Reshaping a nanobody against a B12-binding domain

The target is a B12-binding domain-containing protein from Thermoplasmata, possibly just one domain of it.

Target sequence: MSDPRLDALMSEFESGRVPLLQFIRSAKDILDSMDEGLEIIGKAYVGSFGNHTEGRDLMSCLLRISGFETVVADRHVSVETMIKSCAEDPTIDVLCLSVQTTYDCPSLYDLEELLEEAGIRDRLIVNVGGAAINEFLAEKMGSDVFSRSAVESTRLIKEKVLERKGL

Starting nanobody: QVQLVQSGGGLVQAGGSLRLSCAASVRTFSDLILGWYRQAPGKQRELVADISVDGSTSYADSGKGRFTISRDNAKNTVYLQMNRLKPEDTAVYYCHALNPWFGGLQAWGQGTQVTVSS

The predicted pose of the binder on its target:
């Protein structure tokens, strides 16, 4: 289900007419003002590594627009803590992680193994993205999707969740 | 496309100060994550400082307390103020910009030599 205000905002963002921080604020304002809200199709845990949270915040907004509830990890939360949070909430369908610099990539080399050890890998659609991530690294880290566009990544995540749920 | 043009390096005595500048040719400067890296001879390029879109800053331990990164969005410029310089700060310094919503989109400045004499 779409909202005309969100559709217009998305178009402006994709065309570069709205700066990133303004997009995030406007999207939150529209989402928070909706009487009935969007139909919820799933729940996503959204985190980031290093000092840059822009990717985390952008993906949280895009996922909410797409029908996901989001849990947003605070700055500097460890990958182990994020996995524990996902394990403790079986309603989480998506783990979405943002890495902007190559300095932060080593935090994620063991991600898929850690998810398997926690017994939750098969439940999750995993997205690892951000400026430091190319297709090779995304596959190595166990990401189920890859795109150079945050908007396209969100679409792919939604497709995978709907497929898993038989919709 | 982003072009980054650096200025402000040079030779300075230990204990001195320098301010590096990096001007960007781009319409969307305010959306960029900006940083300063350095590379000494025979070493890998390392992060010195970065500044987020919202202005939040972070520093490598080697320069923490001595270096300050800042941005002026009206002038499309990022700065590195370096105080109490040491000979070990001698390196080529590079400014760096990336757009957080376009994975892999990065730009580097041309580099500027900073030499700190003992």

The site includes the target's hydrophobic Phe13, Leu20, Leu21 and Leu58, a polar stretch from Asn51 to Glu54, and loops bearing Ala131 and Arg148. Numbering runs sequentially along each chain, without an antibody scheme. The structures and binding effects here may be plausible, but all are computed rather than measured. Each candidate is compared with the parent, the best design so far.

1. Problem: May I ask whether N99D reduces the binder's hold on the target? Solution: No, the predicted hold is about the same. Neither Asn nor Asp at this CDR3 position touches the target steadily, and the parent stays.

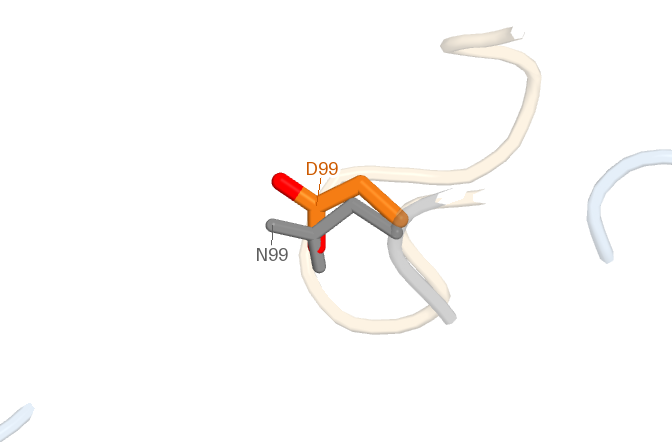
N99D, with the old side chain gray and the new one orange; target residues, blue in these close-ups, are too distant to appear. These views use one predicted model apiece and draw its polar contacts as dashes; the text goes by what most predictions agree on, which may be fewer bonds.

2. Problem: Could you tell me whether D54Q is likely to hurt the interaction? Solution: Yes, it is predicted to hurt. In CDR2, Asp54 only grazes the target's Leu21 and Glu54. The longer Gln settles against Leu21, but the binder's Ser52 loses its hydrogen bond to target His52, which may outweigh the gain. The substitution is dropped.

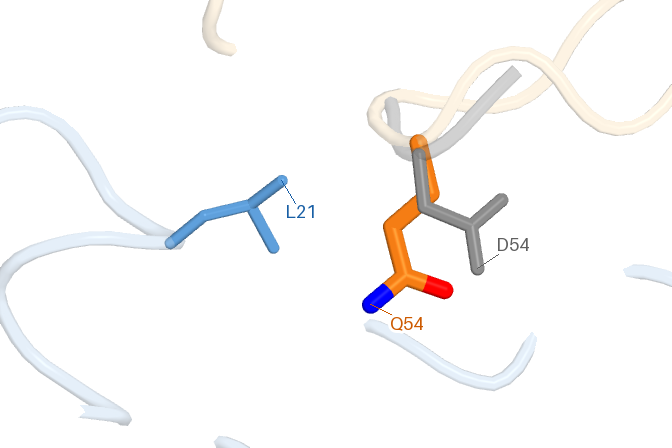
D54Q beside target Leu21.

3. Problem: Tighter or looser binding after D31N/P100G? Solution: Looser, by prediction. In CDR1, Asn31 keeps Asp's hydrogen bond to the backbone of target Leu20 and adds contact with Pro19. In CDR3, Gly100 gives up proline's contact with target Glu54, while the binder's Trp101 leaves target Phe13 and meets Gly55. A more flexible loop could be responsible, though neither substitution is isolated. Both are dropped.

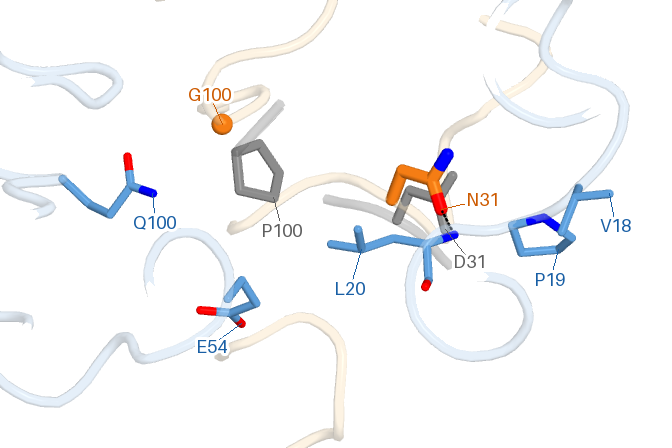
D31N/P100G with target Pro19, Leu20, Glu54 and Gln100.

4. Problem: Does S58N/L98S weaken the hold, if I may ask? Solution: No, the modelled hold becomes firmer. In CDR2, Asn58 adds a hydrogen bond to target Asn51, which Ser simply lay against. In CDR3, Ser98 trades leucine's contact with target Ala131 for a hydrogen bond to Gln100, and the binder's Pro100 reaches target Leu20. Polar partners seem to suit these amides, but the credit belongs to the pair, which makes the new parent.

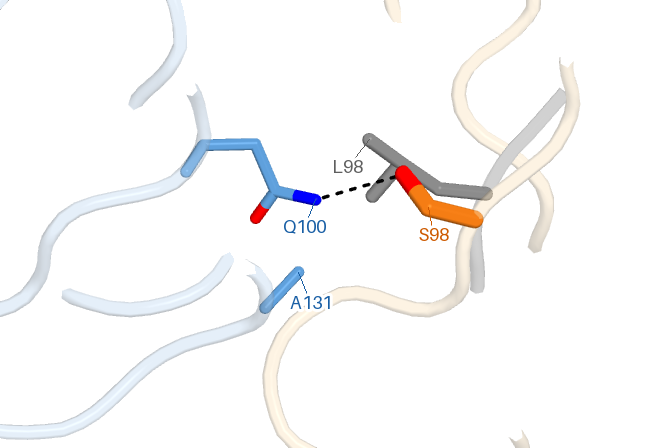
L98S with target Gln100 and Ala131.

5. Problem: Would you say L105I is likely to hurt the interaction? Solution: No, the predicted interaction stays about the same. Neither side chain at this CDR3 position has a lasting target contact. The hydrogen bond from binder Asn58 to target Asn51 disappears without evident cost. The parent stays.

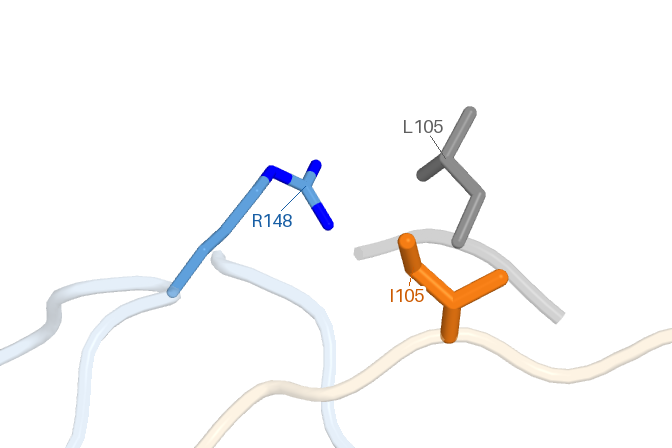
L105I near target Arg148.

6. Problem: Tighter or looser after N99D on the present parent? Solution: Tighter, the prediction says. Asn99 only skims target Gln100 and Ala131, whereas Asp99 hydrogen-bonds to Gln100 through its backbone, and the binder's Trp101 gains contact with target Ser149. Since this substitution was neutral before S58N/L98S, its benefit appears to depend on context, perhaps through loop shape. It is carried forward.

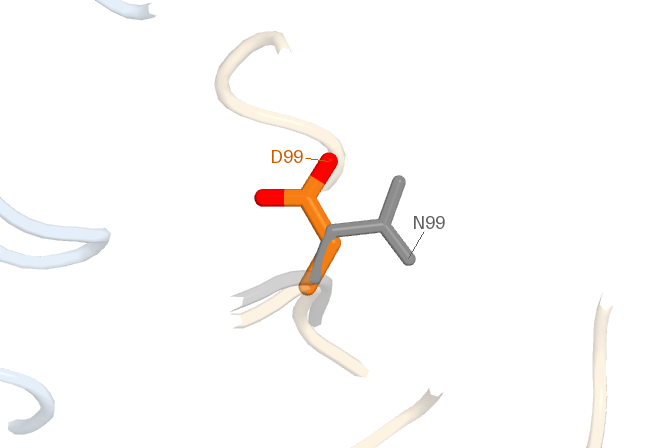
N99D, with no target residue near enough to be drawn.

7. Problem: I hope you don't mind my asking, but does D54E/D99S reduce the hold? Solution: Yes, the computed hold is reduced. The binder's Glu54 hardly reaches target Leu21, and Ser99 retains the backbone bond to target Gln100. Elsewhere, binder Ser52 loses its bond to target His52, as with D54Q, and binder Trp101 loses target Cys96 and Val128. These indirect losses may explain the result, but blame cannot be divided. The parent stays.

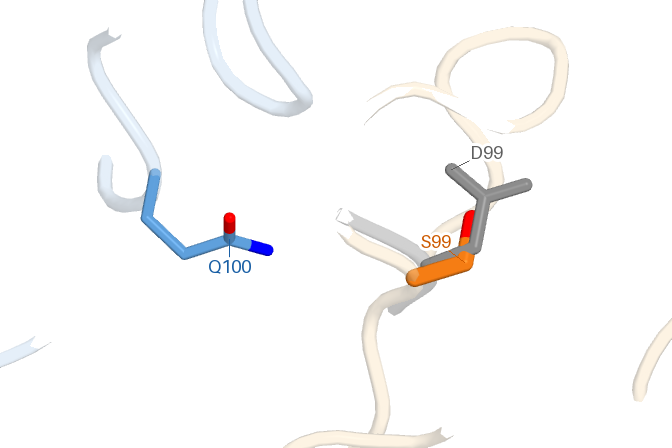
D99S beside target Gln100.

8. Problem: Could you let me know whether D31V/S98T is likely to hurt? Solution: Yes, it is predicted to hurt greatly. In the parent, Asp31 lies against target Pro19 and Leu20, bonding to the latter's backbone, and Ser98 bonds to target Gln100. Valine has no polar side-chain group, and threonine adds a methyl that might crowd its surroundings. The candidate cannot be placed reliably on the target, so these explanations remain guesses. Both substitutions are dropped.

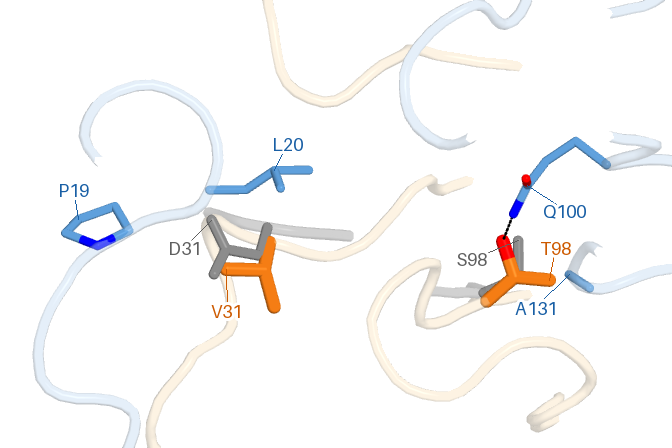
D31V/S98T with target Pro19, Leu20, Gln100 and Ala131.

9. Problem: Tighter or looser with F102L? Solution: Tighter, as modelled. In CDR3, Phe102 rests on target Phe13, Leu20 and Leu58, while Leu102 keeps only Phe13. The contacts do not explain the gain, although a smaller hydrophobic side chain might let the loop sit more comfortably. This becomes the parent.

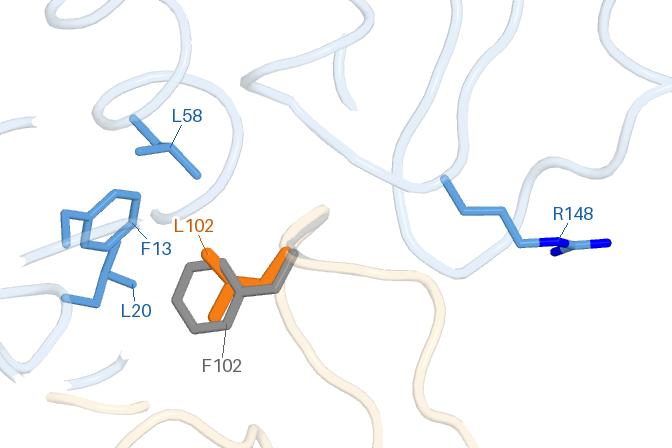
F102L among target Phe13, Leu20, Leu58 and Arg148.

10. Problem: May I ask whether L102N reduces the hold? Solution: Yes, the predicted hold is greatly reduced. Asn102 abandons target Phe13 and only brushes Arg148. Its neighbour Trp101 also loses target Cys96, Leu97 and Val128. Asparagine is close to leucine in size, so polarity is the likely problem on this hydrophobic patch. Leu102 stays.

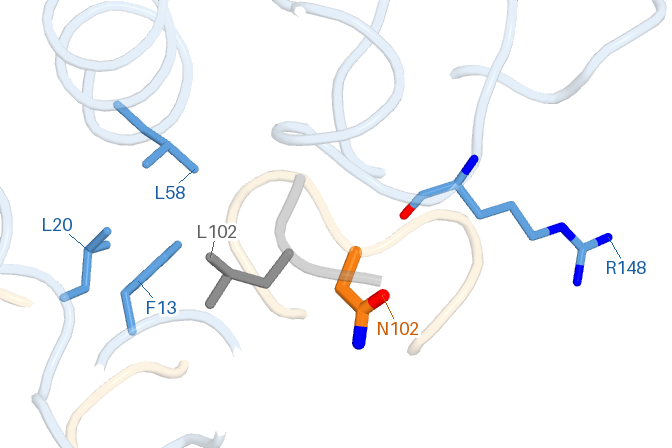
L102N among target Phe13, Leu20, Leu58 and Arg148.

11. Problem: If it isn't too much trouble, is S52Y likely to hurt the interaction? Solution: Yes, severe harm is predicted. The small Ser52 in CDR2 hydrogen-bonds to target His52. With Tyr, no trustworthy binding arrangement emerges, possibly because there is no room for the ring. Ser52 stays.

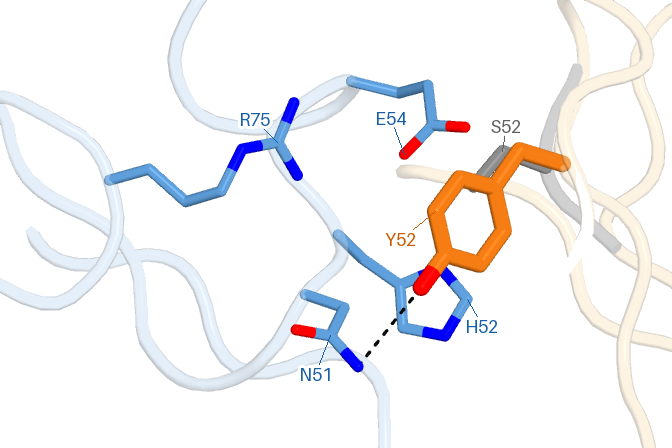
S52Y with target Asn51, His52, Glu54 and Arg75.

12. Problem: Tighter or looser following D50G? Solution: Much looser, by prediction. Asp50 in CDR2 both presses against target His52 and hydrogen-bonds to it, while Gly scarcely reaches it. Binder Ser52 gains a bond to target Glu54, but binder Asn58 loses its bond to target Asn51, and binder Trp101 loses target Cys96 and Leu97. The carboxylate seems to anchor the wider interface, and it is retained.

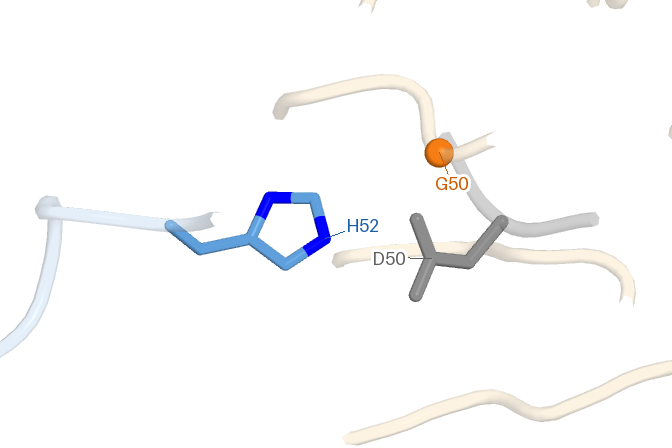
D50G beside target His52.

13. Problem: Does P100V reduce the hold, if you don't mind the question? Solution: Yes, the modelled hold is weaker. Val100 keeps proline's contact with target Glu54 and adds Leu20, and binder Ser52 gains a bond to Glu54. However, binder Trp101 loses target Val128. Proline's constrained backbone may help position that tryptophan, which would also fit the earlier glycine candidate. Pro100 stays.

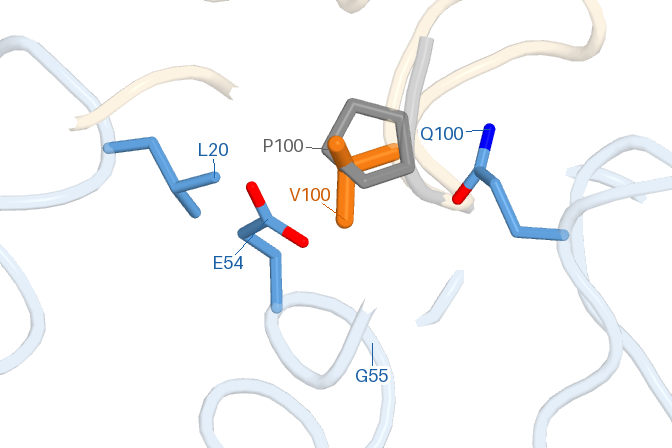
P100V with target Leu20, Glu54, Gly55 and Gln100.

14. Problem: Could you tell me whether W101Q is likely to hurt? Solution: Yes, it is expected to hurt. In the parent, Trp101 of CDR3 fills a pocket lined by target Gly55, Met59, Cys96 to Ser98, Asn127 to Gly130, Arg148 to Ala150 and Ser153, and bonds to the backbone of Ser147. Gln keeps a backbone bond to target Ala150 but lies against Phe13 and Leu58 instead. Binder Gly104 swaps backbone partners, and binder Asn58 and Asp99 lose their hydrogen bonds. Glutamine is probably too small and polar for the pocket, so Trp101 stays.

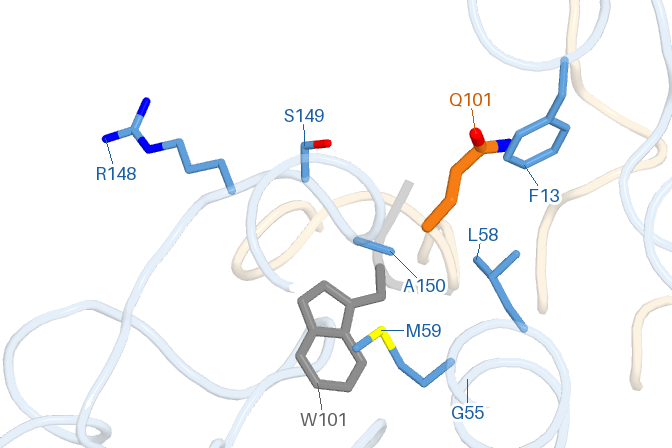
W101Q with target Phe13, Gly55, Leu58, Met59 and Arg148 to Ala150.

15. Problem: Tighter or looser after V53Y/L102H? Solution: Far looser, in the prediction. The parent's Val53 in CDR2 nestles against target Leu21 and Glu54, bonding to Glu54 through its own backbone, while Leu102 meets target Phe13. The candidate has no dependable placement. Tyrosine's bulk, histidine's polarity or both could be responsible, and neither is kept.

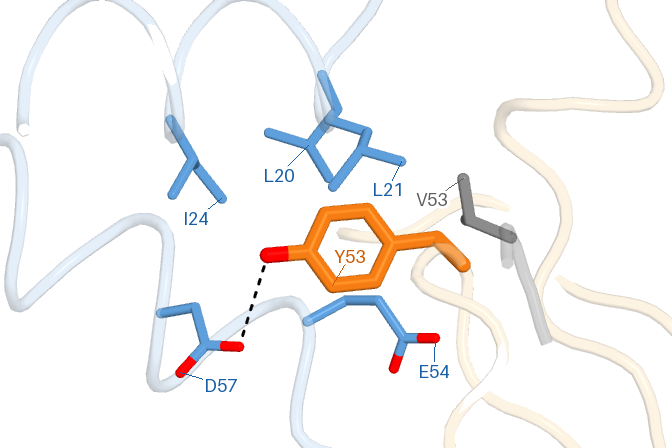
V53Y with target Leu20, Leu21, Ile24, Glu54 and Asp57.

The best design is candidate 9, carrying S58N/L98S/N99D/F102L. It is predicted to bind far better than the starting nanobody, with a confidently modelled interface.

Final sequence: QVQLVQSGGGLVQAGGSLRLSCAASVRTFSDLILGWYRQAPGKQRELVADISVDGSTNYADSGKGRFTISRDNAKNTVYLQMNRLKPEDTAVYYCHASDPWLGGLQAWGQGTQVTVSS

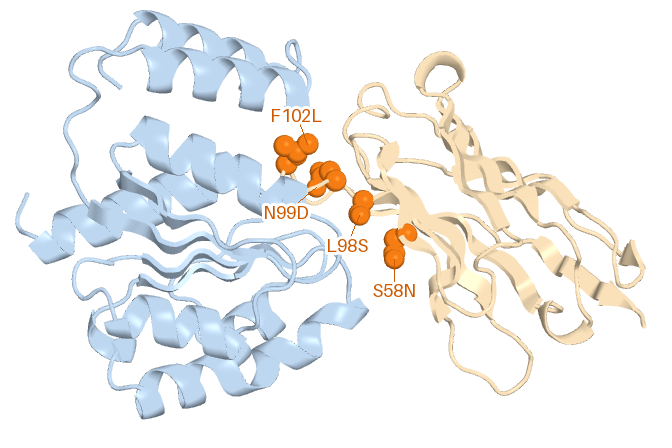
The final complex, with the target pale blue, the binder pale orange and the side chains that differ from the start as orange spheres.

What does this target want from a binder? The predictions favor a CDR3 with rigid Pro100, pocket-filling Trp101 and a modest hydrophobic Leu102 against target Phe13, followed by glycines whose backbones bond to target Arg148. Around target His52, they favor the binder's Asp50 and small Ser52, with short Asp54 nearby. Binder Asn58 and Ser98, favored as a pair, offer hydrogen bonds to target Asn51 and Gln100, and Asp99 helps in their company. Binder Asp31 and Val53 are worth retaining at target Leu20 and Leu21, though neither is tested alone. The predictions argue against bulk at binder position 52, removing the side chain at 50, lengthening 54, replacing Pro100, and putting polar amides at 101 or 102.